# Editing a minibinder against a heme-binding protein

The target was a heme-binding protein from Pseudomonadota.

Target sequence: MSLELASKAVDGAIKDCRKKGYSVAVAVVDRGGNVTALLRDRFAGPHTIETAIRKAWTANSFRQSTAVLAGMLKEGRIPDQVQHNPGALLVGGGLVITAQGETLGGIGVSGAPPGSSERDSIDGACAEAGLAAIWEDLELAE

Starting binder sequence: REFTEAEAQRAKNIFVKVHGEKVRKLTPKFAKSTGGRKQLSFELETDDADYDVVLMLTPEELAAQ

Structure prediction before any mutation:
């Protein structure tokens, strides 16, 4: 995952949330879970930085959206102890970055209000817009 | 803690290239070396919004113009 690609994903997500009227932080991590790019709108709470990072890390590490993981937790399909990892955050708003079937990293968004359910995440919708902004680049990755 | 002038200019160039926003002011916060990479943390005022930014750069990315 290049810095330029990560920054484009961050840009797409933060601007989508801004269009929706929300100030957020967005983080992209590489496959190793290291932050490659992060942007926080200065109106978003400072807590959103770490929260966005943890969502990105969780999606990358488990290779699954944090909304789906939250549902699995609620349904008892994964043990509660997963949340004891200090980097983990099983809350909607984290998505996997995939190119041609390969995991490149994760994106996390924090700062929008909760949706109507764990699977209906406004932060997650913004993260999807970030992936959409780099979709063609992901198809051409290699 | 110490940004170089070259690093500040590189961070501005990356931001403008990717986000397309005109940078009015960059305020360095700190720089930290980790595992052959350098983390640049700064505040940015643009025509569109004000941000906190973190970029993690390789030596090659730091040296590029």
């Amino acid at each position: 995952m290049s810095l330029e690609l990560a920054s484009k994903a961050v840009d797409g997500a933060i601007k989508d949330c801004r269009k929706k009227g929300y100030s957020v932080a967005v983080a992209v991590v590489d496959r190793g879970g290291n932050v490659t790019a992060l942007l926080r709108d200065r109106f978003a709470g400072p807590h959103t930085i770490e929260t966005a990072i943890r969502k990105a890390w969780t999606a990358n590490s488990f290779r699954q959206s944090t909304a789906v993981l939250a549902g699995m937790l609620k349904e008892g399909r994964i043990p509660d102890q997963v949340q004891h990892n200090p980097g983990a955050l099983l809350v909607g708003g984290g998505l996997v970055i995939t190119a041609q079937g390969e995991t490149l990293g994760g994106i996390g968004v924090s700062g929008a209000p909760p949706g109507s359910s764990e699977r209906d995440s406004i932060d997650g919708a913004c993260a999807e817009a970030g992936l959409a902004a780099i979709w063609e680049d992901l198809e051409l990755a290699e | 803690r110490e940004f170089t002038e070259a690093e500040a200019q590189r961070a501005k160039n990356i931001f403008v290239k990717v986000h397309g926003e005109k940078v009015r002011k960059l305020t360095p916060k700190f720089a930290k070396s980790t595992g052959g990479r350098k983390q640049l943390s700064f505040e940015l005022e643009t025509d569109d919004a004000d941000y906190d930014v973190v970029l993690m750069l390789t030596p090659e990315e730091l040296a590029a113009q």

All structures and changes in binding described here were computed, and none was measured.

## Step 1: V18->D, A49->D and Y51->W

The starting design served as the first reference, the design that each variant had to beat. Binder V18, in the first helix, lay against target E4, S7 and K8, and loop residue A49 grazed target R18. Binder Y51, in the third strand, rested on target I14, R18 and L39 and hydrogen-bonded to R18.

Together the edits were predicted to be strongly deleterious, and no reliable binding arrangement emerged. Putting a charge at a packed position or enlarging the tyrosine ring could each have been costly, but their effects could not be separated.

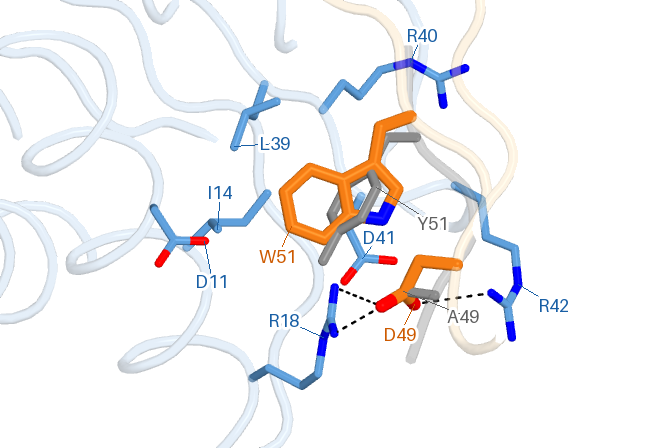
Binder edits Y51->W and A49->D near target I14, R18 and L39, with old side chains in gray, new ones in orange and target residues in blue. In every panel, a dashed line is a polar contact in that particular model; some don't hold up in repeat predictions, and the text doesn't count them.

## Step 2: F15->M, Y51->W and L55->M

Here Y51->W accompanied edits to binder F15, a helix residue touching target L39, and binder L55, a third-strand residue touching target L3.

The prediction was again strongly deleterious, with the binder's placement uncertain. Tryptophan, which is bulkier than tyrosine and lacks its hydroxyl, was a shared suspect, although the flexible methionines might also have loosened the packing.

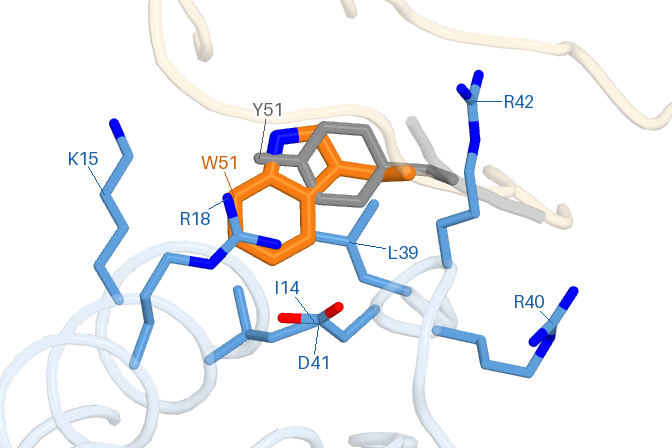
Binder edit Y51->W among target I14, K15, R18 and L39.

## Step 3: K17->H, D52->Y and M56->K

Binder K17, in the first helix, formed a salt bridge with target E4. In the third strand, binder D52 paired backbones with target R40 and made salt bridges with R40 and R42, while binder M56 packed and paired backbones with target T36.

This combination was predicted to be highly deleterious. The backbone hydrogen bonds survived, with Y52 lying against target R40 and I49, and K56 against target V35 and T36, but H17 made no lasting contact. The lost salt bridges plausibly outweighed the added packing.

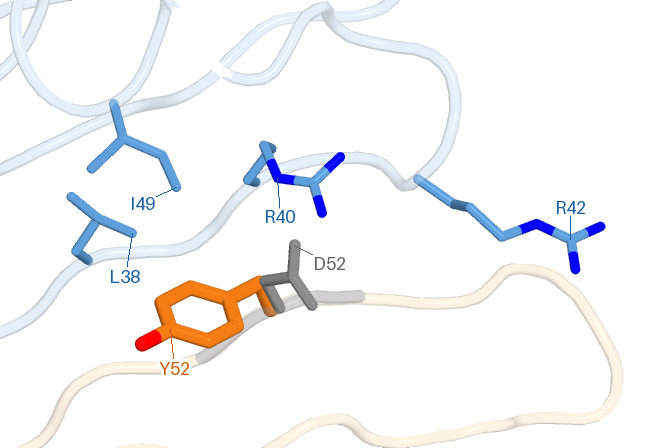
Binder edit D52->Y beside target L38, R40, R42 and I49.

## Step 4: F15->Y

This edit added a hydroxyl to binder F15, the helix residue resting on target L39.

It was predicted to be deleterious. Y15 still met L39, but binder H19 lost its backbone hydrogen bond with target K15, and binder L55 shifted from target L3 to A37. A polar group in these nonpolar surroundings may have nudged the neighboring contacts out of place.

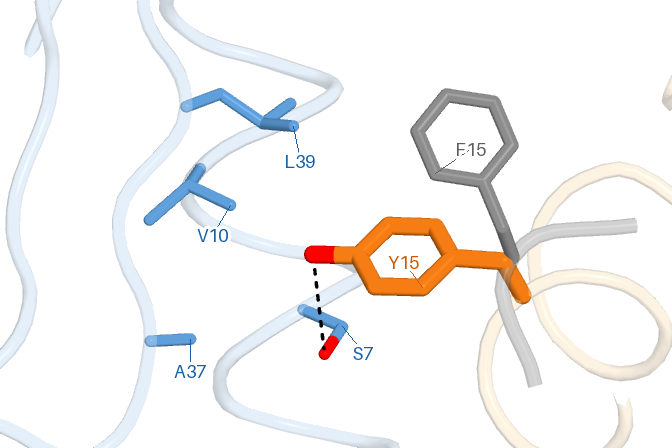
Binder edit F15->Y with target S7, V10, A37 and L39.

## Step 5: M56->L

Leucine replaced binder M56, which met target T36 through both packing and backbone pairing.

The edit was predicted to be beneficial, and this variant became the reference. L56 kept those contacts and also reached target V35. Elsewhere, binder E21 gained a salt bridge with target R18, binder Q39 a hydrogen bond to the target V35 backbone, and binder Y51 a contact with target R40, while binder V18 left target E4.

Lysine had also reached V35 in step 3, alongside other edits, so that contact guaranteed nothing. The branched, nonpolar leucine may have seated the strand more firmly.

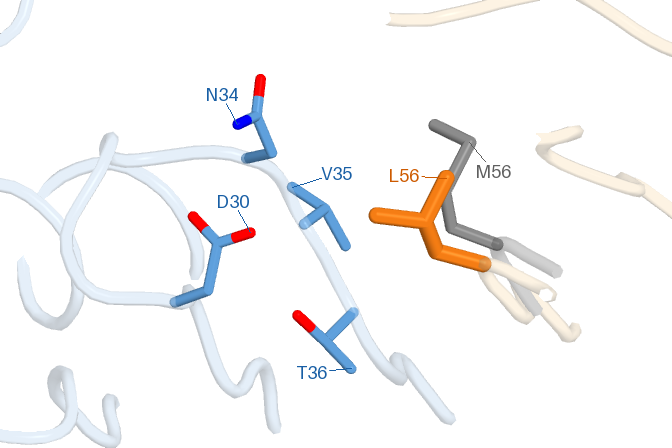
Binder edit M56->L near target D30, N34, V35 and T36.

## Step 6: A49->G

Binder A49, in the loop before the third strand, only brushed target R18 and D41. Glycine removed its methyl group.

The predicted effect was strongly deleterious. G49 still grazed R18, and binder D48 gained a backbone hydrogen bond with it, but the contacts that binder E21, Q39 and Y51 had acquired in step 5 disappeared. Glycine allows more backbone conformations, so the loop probably positioned the strand less well.

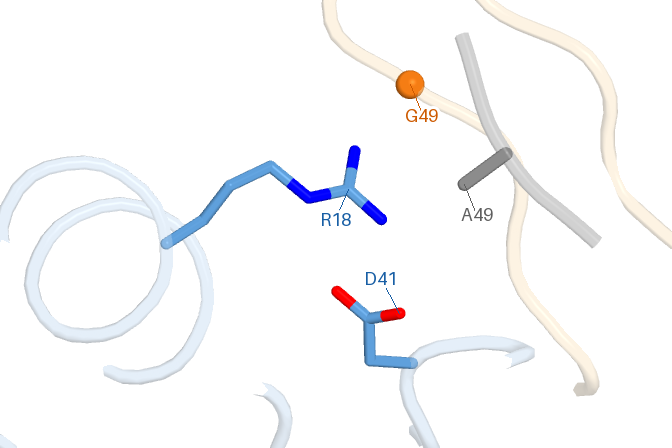
Binder edit A49->G next to target R18 and D41.

## Step 7: I14->F, S33->E and V54->Q

Binder I14, in the first helix, touched target L3, whereas binder S33, in the first strand, had no stable partner on the target. Binder V54 lay against target V35 and L38 and paired backbones with L38.

The set was predicted to be beneficial, and all three edits entered the reference. F14 spread across target L3, E4 and S7, while E33 stayed out of contact. Q54 held on to target L38 but left V35, and binder Q39 lost its hydrogen bond to V35. The broader aromatic surface at position 14 was the likeliest explanation, though this step did not isolate it.

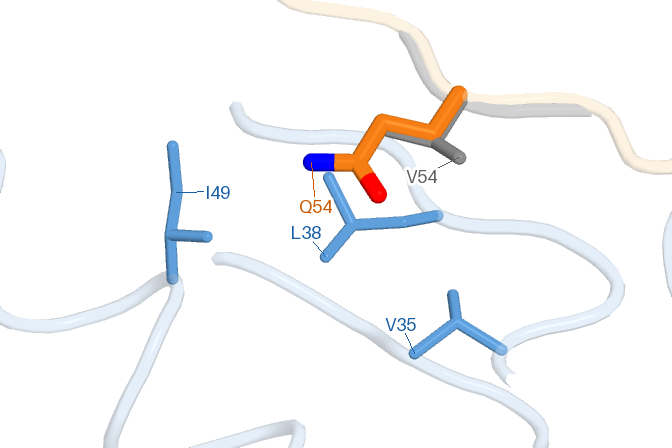
Binder edit V54->Q with target V35, L38 and I49.

## Step 8: F14->S

A small, polar serine replaced binder F14, whose ring covered target L3, E4 and S7.

This was predicted to be severely deleterious. S14 scarcely reached L3, binder E21 lost its salt bridge with target R18, and binder Y51 drew away from target R40 and D41. Hydrophobic bulk here appeared to steady even distant contacts, although the comparison did not establish phenylalanine's advantage over isoleucine.

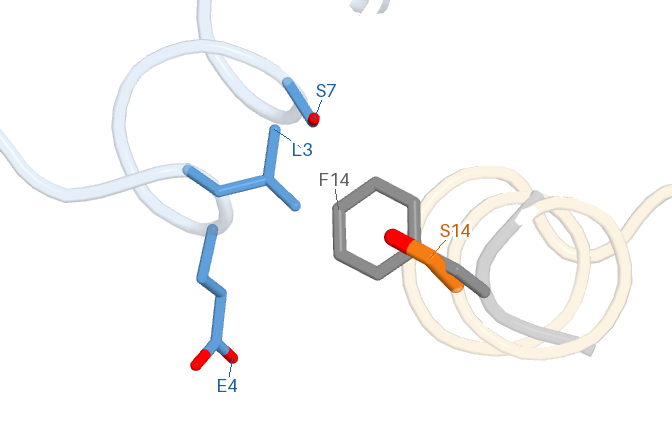
Binder edit F14->S facing target L3, E4 and S7.

## Step 9: Q39->L

Binder Q39, in the second strand, was now only in marginal contact with target V35.

Changing it to leucine was predicted to be neutral, so the reference stood. The leucine likewise only skimmed V35, suggesting that it sat too far out to bury much surface.

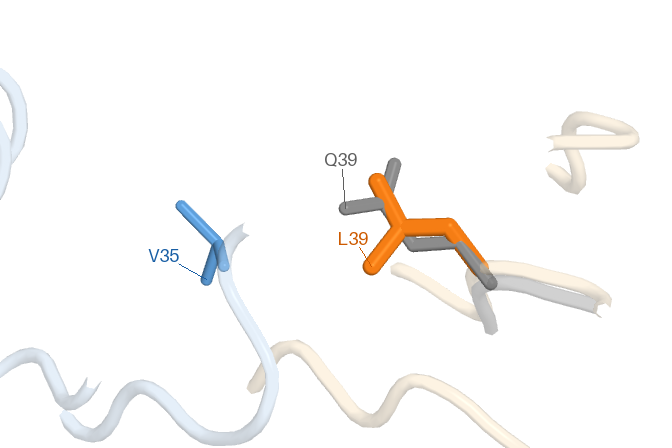
Binder edit Q39->L near target V35.

## Step 10: T34->V

Binder T34, in the first strand, lightly touched target N34. Valine exchanged its hydroxyl for a methyl group.

The prediction was neutral, and threonine stayed. V34 settled against N34, and binder Q39 regained its hydrogen bond to the target V35 backbone. These added contacts brought no evident computed advantage.

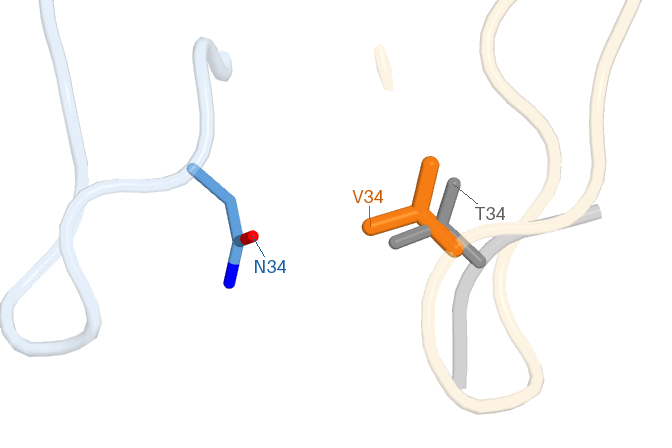
Binder edit T34->V beside target N34.

## Step 11: R37->H, Y51->L and L55->Y

Binder R37, in the second strand, formed a salt bridge with target D30. Binder Y51 contacted target I14, R18, L39, R40 and D41, and binder L55 met target L3.

Jointly, the edits were predicted to be strongly deleterious, leaving no trustworthy model of the complex. Possible causes included the loss of arginine's charge, the loss of the ring and hydroxyl at position 51, and crowding at position 55.

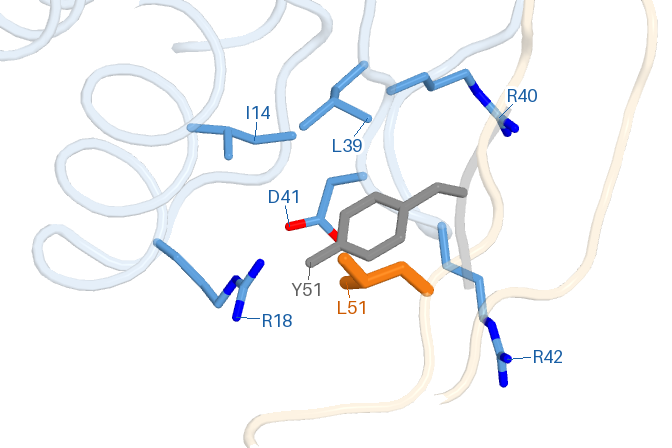
Binder edit Y51->L among target I14, R18, L39, R40 and D41.

## Step 12: L55->A

Binder L55, in contact with target L3, was shortened to alanine.

On its own, this edit was predicted to be highly deleterious, and the binder could no longer be placed reliably. Leucine probably filled a hydrophobic space between the proteins that a methyl group could not. The methionine and tyrosine variants had also fared badly, hinting that shape mattered, but both carried other edits.

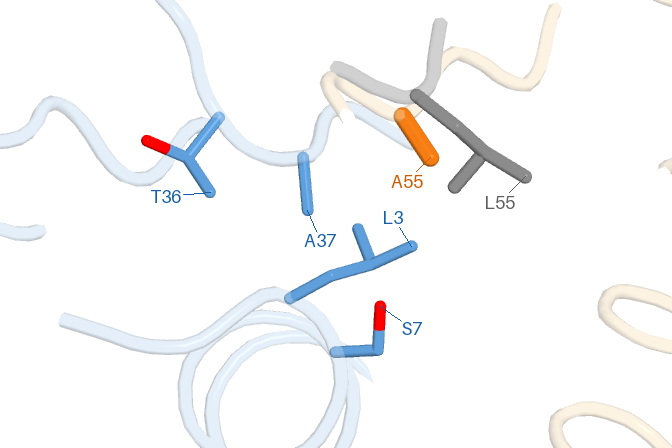
Binder edit L55->A, overlaid on the reference's pose, with target L3, S7, T36 and A37.

## Step 13: L57->F

Binder L57, further along the third strand, also leaned on target L3.

Phenylalanine was predicted to be beneficial here and was carried into the reference. F57 kept the L3 contact, binder L55 additionally reached target A37, and binder Q39 recovered its hydrogen bond to the target V35 backbone. The larger ring may have tightened the hydrophobic cluster around L3.

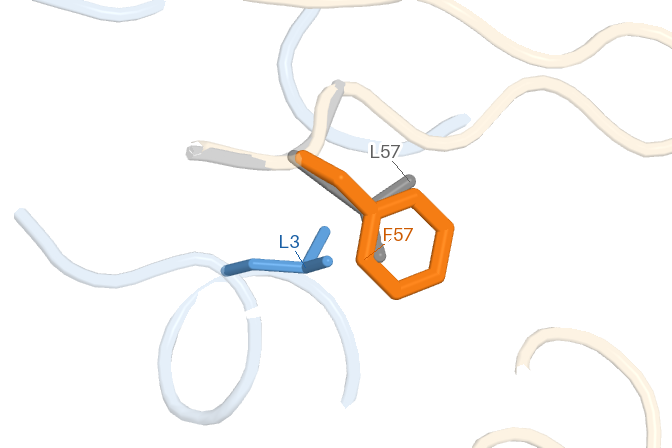
Binder edit L57->F against target L3.

## Step 14: K17->R

Arginine replaced binder K17, the helix residue that formed a salt bridge with target E4.

The exchange was predicted to be neutral and was not kept. R17 preserved the bridge, binder H19 gained packing with target S7 and L39, and binder E21 lost its bridge to target R18. Either long, positive side chain seemed able to serve E4.

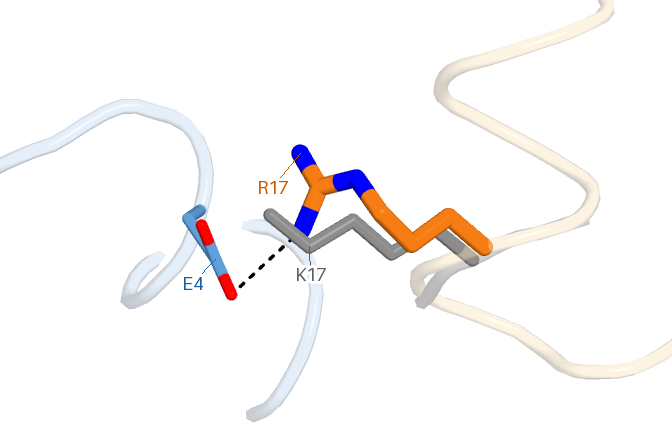
Binder edit K17->R opposite target E4.

## Step 15: A6->E

Binder A6, early in the first helix, had no persistent contact with the target.

Glutamate was predicted to be neutral, leaving the reference unchanged. E6 found no partner either, although binder E61 gained a hydrogen bond to the target L3 backbone. Position 6 probably lay too far from the target to matter.

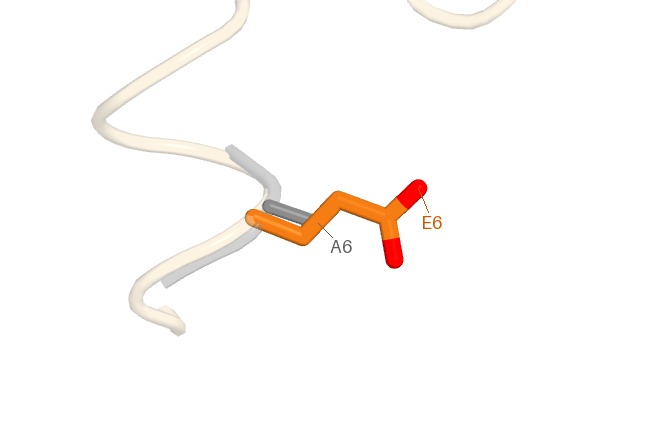
Binder edit A6->E, with no target residue close enough to be drawn.

## Step 16: G35->E

Glutamate was introduced at binder G35, a loop residue that did not steadily engage the target.

With a neutral prediction, the glycine was retained. E35 merely brushed target N34, so the loop apparently had room for a side chain but offered it little to hold.

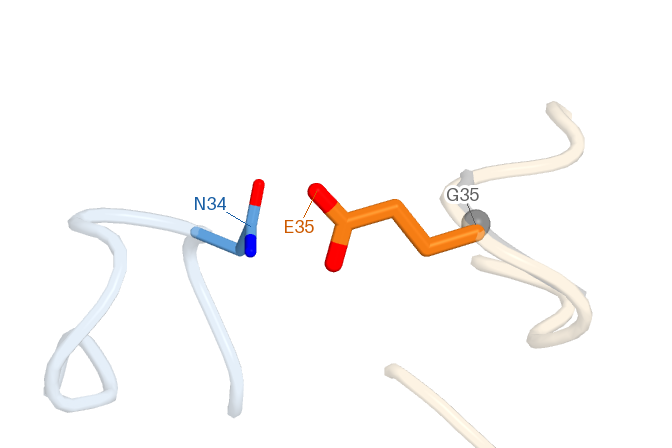
Binder edit G35->E near target N34.

## Step 17: D48->E

Binder D48, in the loop before the third strand, just reached target R18. Glutamate lengthened it by one methylene group.

This too was predicted to be neutral and was not adopted, even though E48 formed a salt bridge with R18. The cost of ordering a flexible side chain and displacing water may have cancelled the attraction.

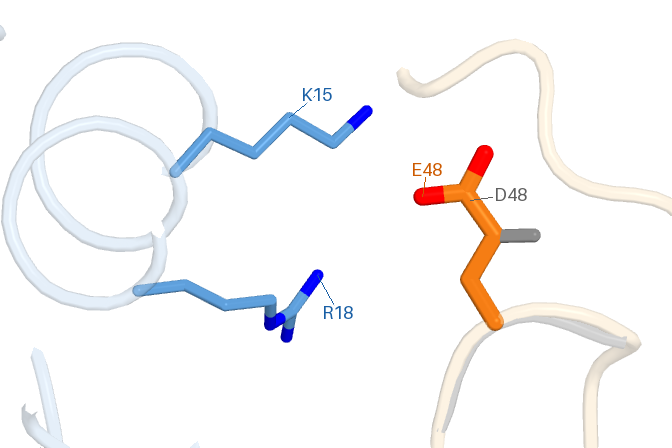
Binder edit D48->E with target K15 and R18.

## Step 18: F3->I

Binder F3, in the N-terminal loop, made no regular contact with the target.

The predicted effect of isoleucine was neutral, and the reference held. I3 also stayed clear of the target, consistent with a position outside the interface.

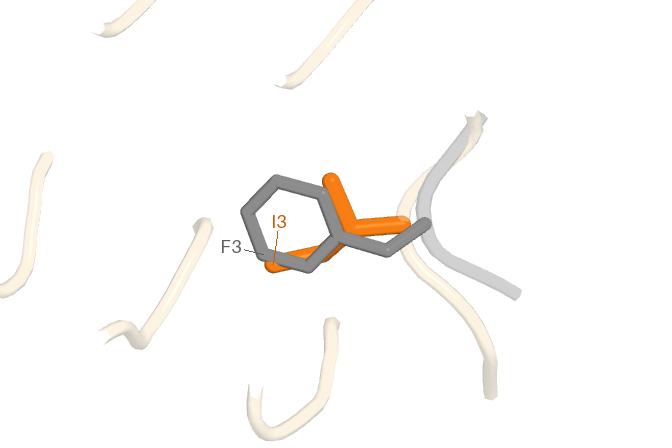
Binder edit F3->I, with no target residue near enough to show.

## Step 19: R37->Q, D52->W and F57->L

Binder R37 formed a salt bridge with target D30, and binder D52 did so with target R40 and R42. Binder F57, on target L3, was returned to leucine.

The combination was predicted to be strongly deleterious and was discarded. Q37 lost touch with the target, while W52 kept the backbone pairing and lay on target R40 and I49 without salt bridges. L57 still met target L3, now joined by binder E61, but binder Y51 left target R40 and D41, and binder L55 left target A37. As in step 3, aromatic packing seemed a poor substitute for charge pairing, though undoing step 13 probably contributed too.

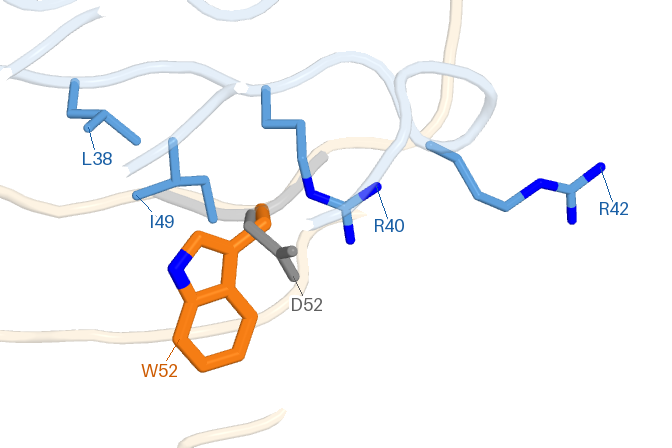
Binder edit D52->W beside target L38, R40, R42 and I49.

## The final design

The best design was the reference established in step 13. It carried I14->F, S33->E, V54->Q, M56->L and L57->F, and was predicted to bind far better than the starting design.

Final binder sequence: REFTEAEAQRAKNFFVKVHGEKVRKLTPKFAKETGGRKQLSFELETDDADYDVQLLFTPEELAAQ

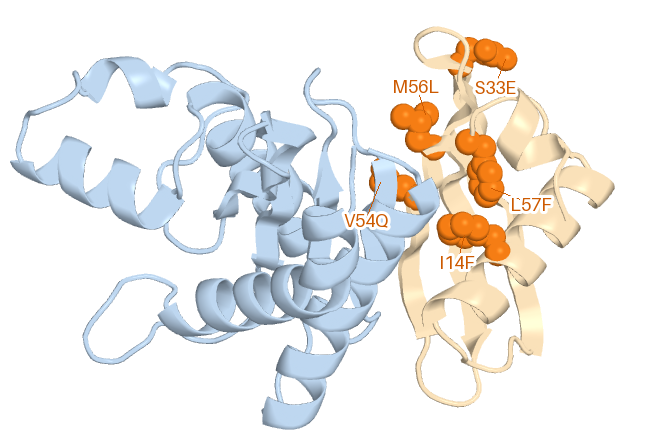
The whole final complex, with the target in pale blue, the binder in pale orange and side chains that differ from the start as orange spheres.

## What this target wanted from a binder

The predictions favored a strand pairing, in which the backbones of binder D50, D52, Q54 and L56 bonded to target R42, R40, L38 and T36. Around it they favored substantial hydrophobic side chains: binder F14, L55 and F57 on target L3, binder F15 on target L39, and binder L56 on target V35 and T36. Binder Y51 supplied both broad packing and a hydrogen bond to target R18.

The favored designs also kept complementary charges, with lysine or arginine at binder position 17 facing target E4, binder R37 facing target D30, and binder D52 facing target R40 and R42. Support for these charges and for Y51 was less direct, because they were removed only alongside other edits.

The predictions argued against small side chains at binder positions 14 and 55, a hydroxyl on F15, and glycine at position 49, where shape seemed to matter despite minimal contact. Extra peripheral contacts, even a new salt bridge, brought no predicted gain.